# Reading a minibinder's interface with ribosomal protein mL67

The target, large ribosomal subunit protein mL67 from Eremothecium gossypii: MSKTVGASRFRPAGWLQRAGYAPQVFVFRNLESGQVIYSQLPTFTERQINKNFYRPNWENRKPSTRPDIWKCMAVVDLASHEESVRLYQNLCRLRYLREVPQRKAAEQLRKRNEFGHIWYSAQYRPTYTQEAVADLRECLLRARGGATVHWEDPWRMGDRAKHWAALPAVQHQFLPRMANVAREESAILKQLGERAKRAFAAPAPPAPAPQSL

The starting minibinder, 85 residues long: MKYDKSFEDLSEEEKDEMYRLFFLMFRADKSGDDSALDEFLASNGFSSFSDYLENWPIAFEEFFEEIMDDYDDEEFEEYLRKRLS

Structure prediction before any mutation:
Amino acid sequence: MSKTVGASRFRPAGWLQRAGYAPQVFVFRNLESGQVIYSQLPTFTERQINKNFYRPNWENRKPSTRPDIWKCMAVVDLASHEESVRLYQNLCRLRYLREVPQRKAAEQLRKRNEFGHIWYSAQYRPTYTQEAVADLRECLLRARGGATVHWEDPWRMGDRAKHWAALPAVQHQFLPRMANVAREESAILKQLGERAKRAFAAPAPPAPAPQSL
Amino acid sequence: MKYDKSFEDLSEEEKDEMYRLFFLMFRADKSGDDSALDEFLASNGFSSFSDYLENWPIAFEEFFEEIMDDYDDEEFEEYLRKRLS
């Protein structure tokens, strides 16, 4: 009767549209642990945090649920609500795979570098935020109609030419400086949502005709 | 907004309204026809689903997370049929 985690844990595209949300995905990081959650809304709840983290061992401990220590790392605008739902589902699936079934395989792969060294560097145990950005990049390779990522910090994006050149349909912008203040962050995320809704609902006709699919 | 009530604290009438609204949302999503949903919202004094959500921002989120975690589409439709009949 009860199903595996996944499909029943998301808001469908029609729901988001009728609720008045923009076609966006939000990425929040924990200031203490660096762990990441994804949200279809510009907010999150303690329940969402508790349900998103599985603890197979001590290294993947459930993060604190205090809302004041979670910060928006990125906001992703998609071309449609269907695309924002698809991105959300794929990100959550990739995180689940990394935290549960892929754990054993990842540990084995780390023990066999060409020099026989046990990993002590980020290249063998990337931080949670680096993992989330890599997953986001992987998902956006298949995004239809392009995307815009609003980063909290250029450091999160990394080298644009090196890491994002293969994704020319993805635009990069930055959250306003005041997004680093928790109260003003909520207001800024609301403003970004309103801008994205206007762009979605009534795109201006002056598209210079030619370039992309 | 000012309605910080959790779902557990709603009256049975408020809960039944929320279940019925969600059922109509589910049907509208499947059919592409919002007429029944719009009529229900209007008869309860709301101009849109977004307007309804401003009334219950916490309770509806809790409701959604509880209900959608436990059911796929077929199970949810059967549950609602039993609940609302």

## The site

In the starting model, binder F22, M25, F49, F60 and F64 gather around target W15, and binder F49, S50 and L53 rest on target A19. Acidic binder side chains pair with the positively charged target residues K3, R11, R18, R47 and K51.

All structures here are computed, as is every verdict on whether a change strengthens, weakens or maintains binding. Mutations are always in the binder, and each variant is compared with the parent sequence, meaning the best design so far.

## Helices 3 to 5

What does E61Q, in helix 4, do?

Prediction: The variant scores below the parent sequence. E61 forms a salt bridge with target R11, which neutral glutamine cannot do. That loss may matter here, but the variant cannot be placed reliably on the target.

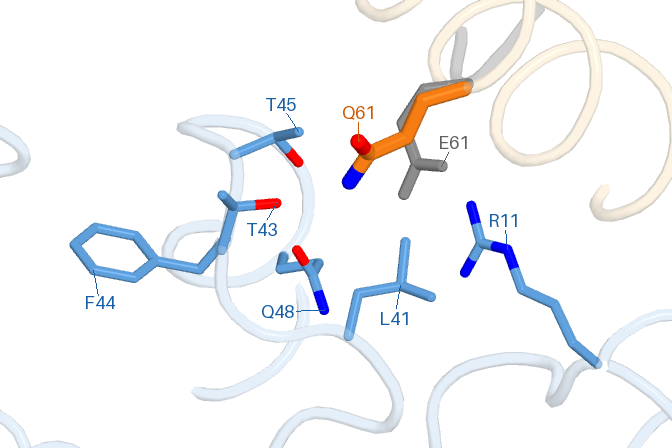
E61Q near target R11, T43 and T45, with the old side chain gray, the new one orange and target residues blue. Here and below, any dashes link polar atoms that lie close in one sampled model; the description keeps to bonds found in a majority of the models.

How does S50E, in helix 3, fare?

Prediction: It scores about level and is not kept. S50 touches target A19 and hydrogen-bonds to the backbones of target R18 and A19. The glutamate's position is uncertain, so contacts cannot explain the tolerance.

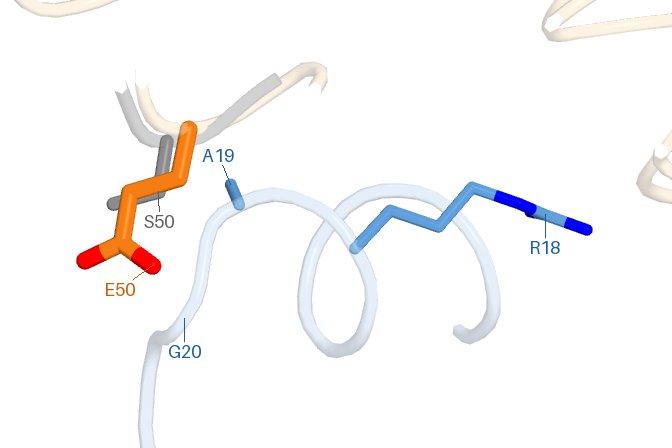
S50E beside target R18, A19 and G20.

What follows from pairing D72T, in a loop, with F76L, in helix 5?

Prediction: This is a better predicted binder and becomes the parent sequence. D72's salt bridge to target K3 gives way to a glancing contact with target S2, and neither residue at position 76 holds a steady target contact. Binder D29 gains a hydrogen bond to the backbone of target G14, but neither mutation can be credited alone.

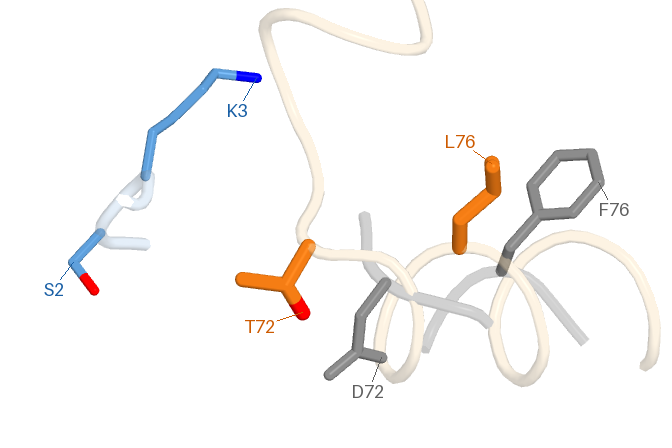
D72T and F76L, with target S2 and K3.

How do E61R and E65D act together in helix 4?

Prediction: The pair is predicted to be harmful. Both glutamates form salt bridges with target R11. An arginine at 61 could repel that residue, though no dependable model of the complex supports the inference.

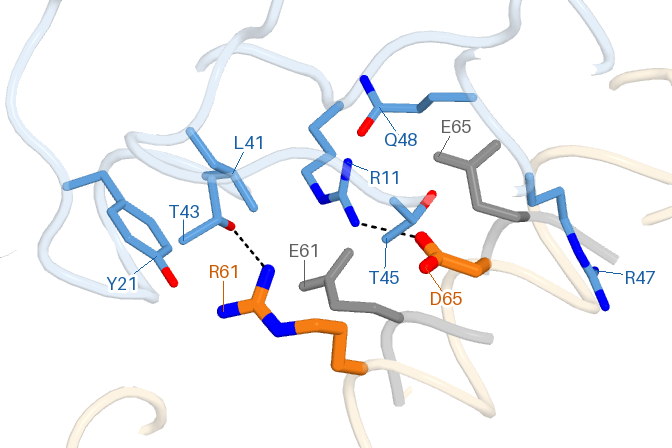
E61R and E65D near target R11, T45 and R47.

What happens with S50A?

Prediction: Alanine scores above serine and is carried forward. It still rests on target A19, although this model lacks serine's hydrogen bonds. Elsewhere, binder D73 gains a salt bridge with target R9, and binder D29 loses its bond to target G14. The hydroxyl appears dispensable.

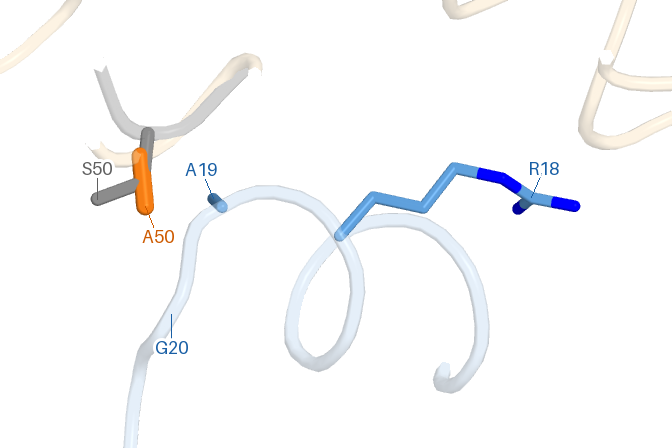
S50A beside target R18, A19 and G20.

## Helix 1, helix 4 and the adjoining loop

What comes of A28E in helix 1 with Y71W in the loop?

Prediction: The result is a far poorer predicted binder. A28 only grazes target R18, while Y71 has a backbone hydrogen bond with target R9. Both replacements are larger and might fit badly, but their contacts cannot be assigned with confidence.

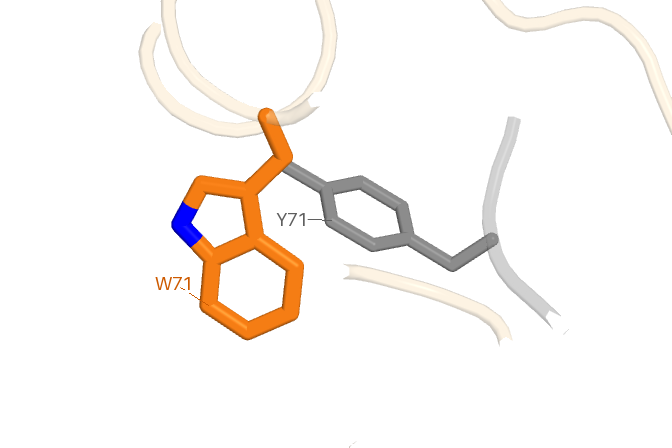
Y71W, with the old binder laid onto the new pose.

How do M68V and D69E, in helix 4, compare with the parent sequence?

Prediction: They score below it. M68 lies against target R9, whereas valine makes a backbone hydrogen bond there. D69 forms salt bridges with target R47 and K51; the longer glutamate keeps only the latter and touches target R9. Either the lost packing or the lost charge pair could be responsible.

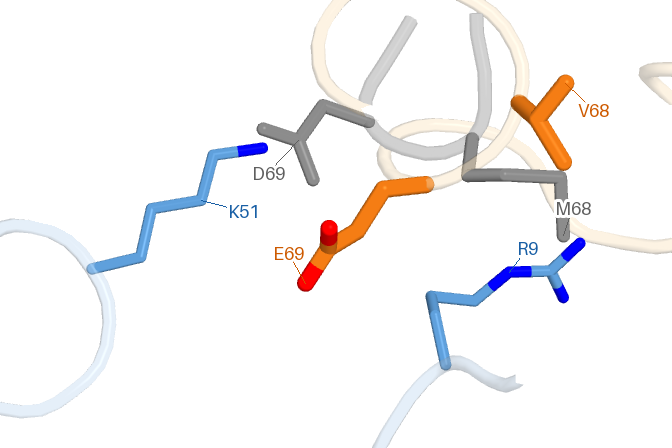
M68V and D69E near target R9 and K51, with the old binder laid onto the new pose.

What about L53V in helix 3 with F64Y in helix 4?

Prediction: This combination is predicted to be harmful. L53 reaches target A19 and Y21, but the shorter valine reaches only the former. Tyrosine preserves F64's contacts with target R11 and W15 while adding a hydroxyl. Reduced packing and added polarity are both plausible costs.

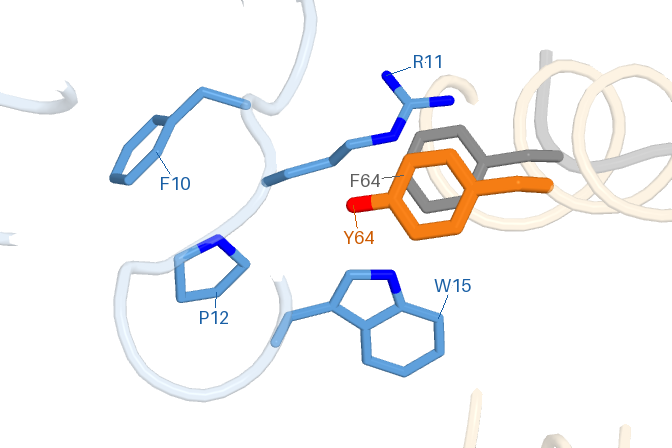
F64Y among target F10, R11, P12 and W15.

What is the effect of D29M in helix 1 with Y71L in the loop?

Prediction: The pair is predicted to be helpful, and both mutations join the parent sequence. D29 touches target P12 and forms a salt bridge with target R18. Methionine gives up the bridge and lies across target P12, G14 and W15, while position 71 keeps its backbone hydrogen bond with target R9. Broader nonpolar contact is a reasonable explanation, although Y71L may contribute.

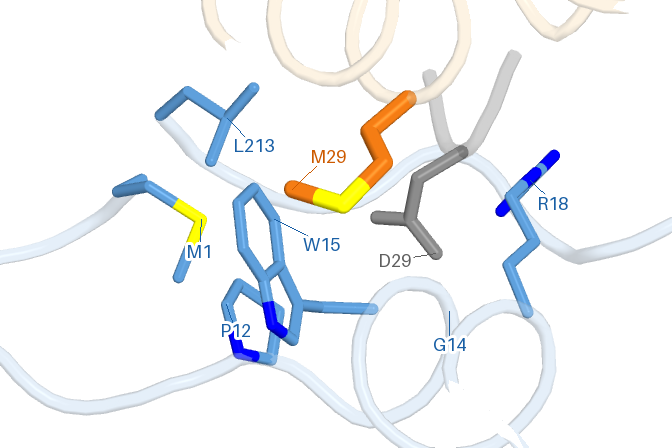
D29M beside target P12, G14, W15 and R18.

## Around the acidic face of helix 4

How does E61Q fare when combined with E65D?

Prediction: Together they are predicted to be harmless, but bring no gain and are not kept. Q61 exchanges the salt bridge with target R11 for a hydrogen bond to target T43 and contact with target T45. D65, like E65, pairs with target R11. These contacts may compensate, though the parent sequence has also changed since E61Q was tried alone.

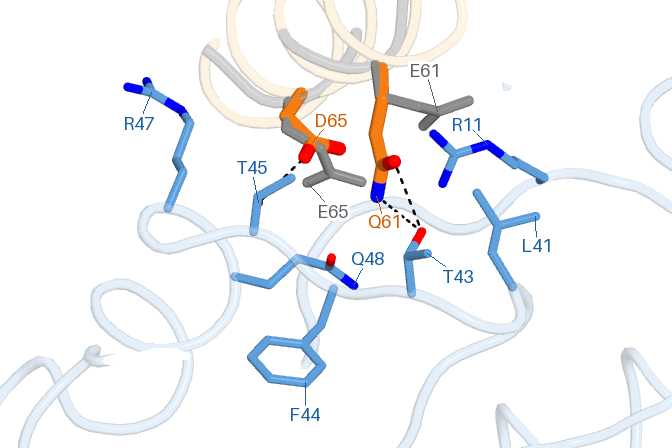
E61Q and E65D near target R11, T43 and T45.

And if E65D is paired with D69E?

Prediction: The variant scores about the same, so the parent sequence stands. Position 65 loses its salt bridge with target R11 but hydrogen-bonds to target T45. Position 69 leaves target S8 and R9, and its salt bridge moves from target K51 to target R47. This basic surface seems to accept more than one arrangement of acids.

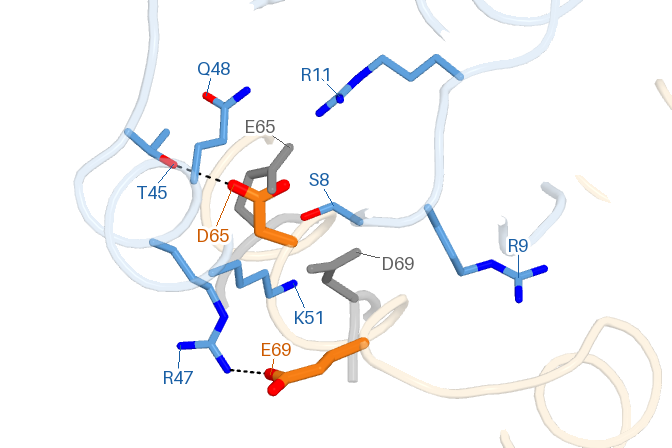
E65D and D69E with target R9, R11, T45, R47 and K51.

What does F64S do alongside E65D?

Prediction: This variant scores far below the parent sequence. F64 lies against target R9, R11 and W15, whereas serine offers only a hydrogen bond to target R11. D65 retains the salt bridge to that arginine. Since E65D is tolerated in the two preceding variants, the missing ring is the likelier cause.

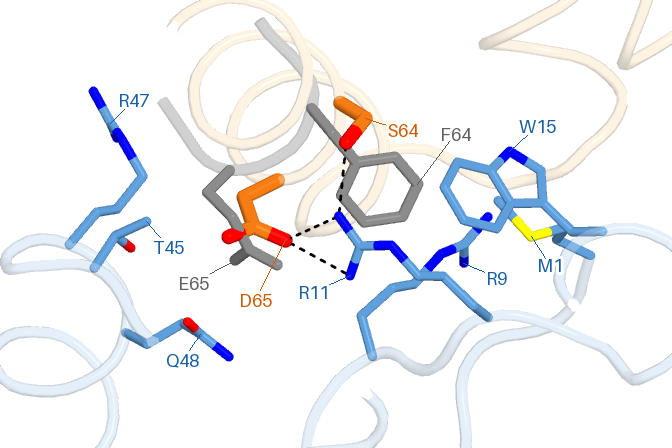
F64S and E65D near target R9, R11 and W15.

What results from F26D in helix 1 with D69H in helix 4?

Prediction: They make a poorer predicted binder. Histidine replaces D69's salt bridge to target K51 with a hydrogen bond and loses contact with target S8 and R9. F26 has no stable target contact, and aspartate merely brushes target M1. Binder F22 and F64 also leave target W15, so the cost may be partly indirect.

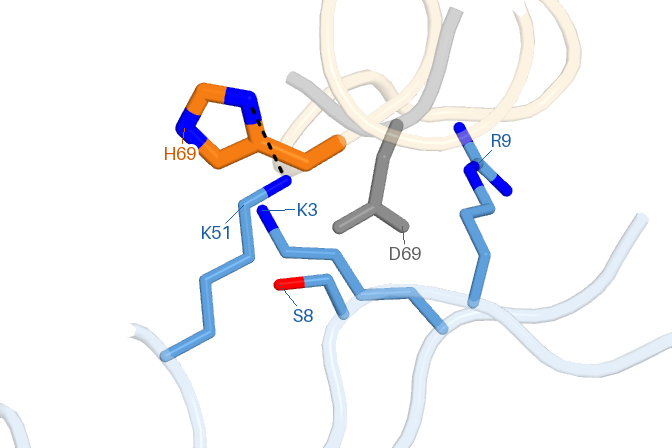
D69H with target S8, R9 and K51.

## The surface around target W15

How does the design respond to F26L in helix 1 with F60K in helix 4?

Prediction: It scores below the parent sequence. F60's ring sits against target W15, while lysine instead hydrogen-bonds to target Y21. L26 gains contact with target M1. The new contacts may not repay the lost aromatic packing, but the two mutations are not tested separately.

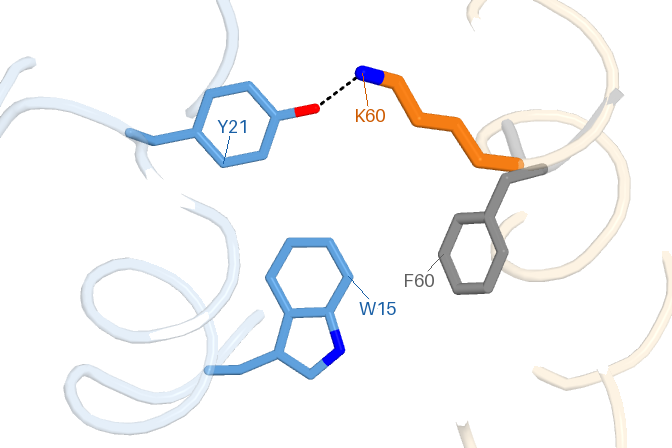
F60K beside target W15 and Y21.

What do the helix 1 neighbors A28E and M29V do?

Prediction: They are predicted to be very harmful. A28 sits at the fringe of target R18, and M29 spans target P12, G14 and W15, which a short, branched valine may struggle to do. No reliable placement emerges. Both variants containing A28E fare very poorly, making it a suspect too.

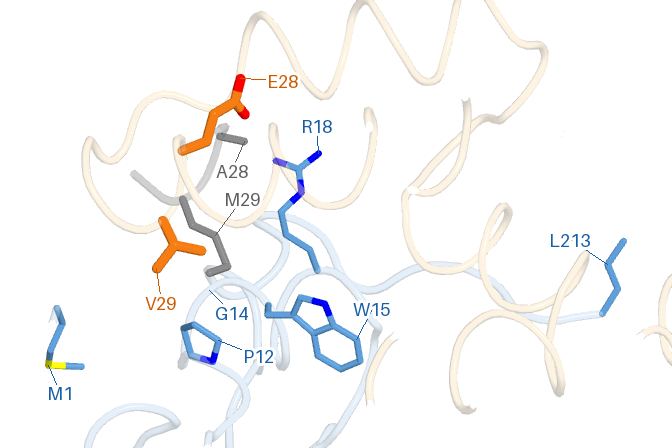
A28E and M29V near target P12, G14, W15 and R18.

What does F64P do on its own?

Prediction: Proline gives a far poorer predicted binder. It removes the aromatic ring that meets target R9, R11 and W15 and, lacking a backbone NH, may distort helix 4. The modelled complex is too uncertain to separate these effects.

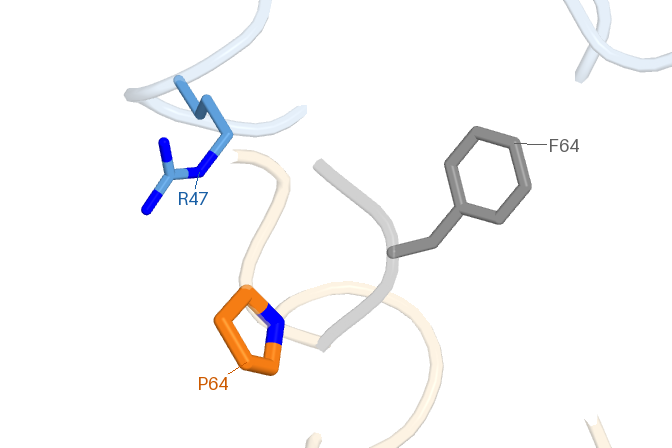
F64P with target R47, the old binder laid onto the new pose.

What happens when M29D and A50S restore two starting residues?

Prediction: The variant scores far below the parent sequence. D29 touches target P12 but loses methionine's reach to target G14 and W15. S50 adds a hydrogen bond to the backbone of target A19. With L71 still present, the result supports M29 and A50 as a pair and suggests that an extra hydrogen bond need not offset lost packing.

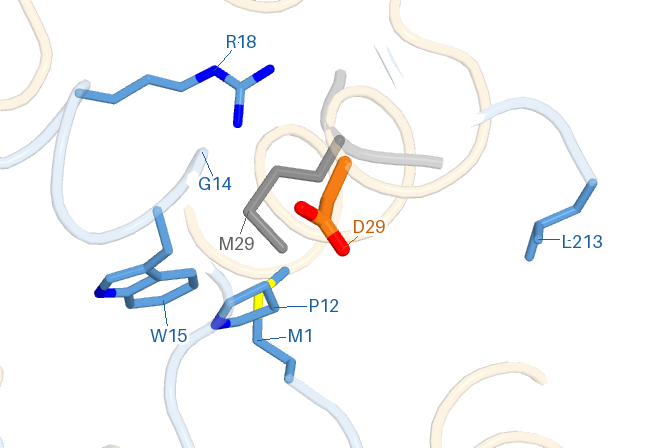
M29D beside target P12, G14, W15 and R18.

## The whole interface

The best design carries D29M, S50A, Y71L, D72T and F76L. It is a far better predicted binder than the start, and its interface is modelled with moderate confidence.

Its sequence: MKYDKSFEDLSEEEKDEMYRLFFLMFRAMKSGDDSALDEFLASNGFSSFADYLENWPIAFEEFFEEIMDDLTDEELEEYLRKRLS

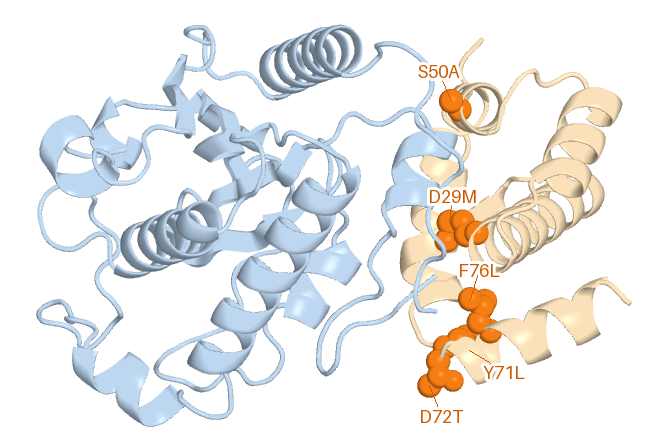
The final complex, with the target pale blue, the binder pale orange and side chains that differ from the start as orange spheres.

The predictions favor a nonpolar enclosure for target W15, built from binder F22, M25, M29, F49, F60 and F64. The best-supported choices are phenylalanine at 64 and a long, flexible methionine at 29. Against target A19, they favor alanine at 50, with leucine retained at 53.

Around this core, they favor acids facing the target's basic residues: binder D34 for target R18, binder E61 and E65 for target R11, binder D69 and D70 for target K51, and binder D73 for target R9. Some combined changes at 61, 65 and 69 are tolerated, though even a conservative swap can appear in a poorer variant.

The predictions argue against proline at 64 and against neutralizing E61 alone. On the less certain evidence of paired mutations, they also disfavor polar replacements at 60 or 64, arginine at 61, histidine at 69, glutamate at 28 and short side chains at 29.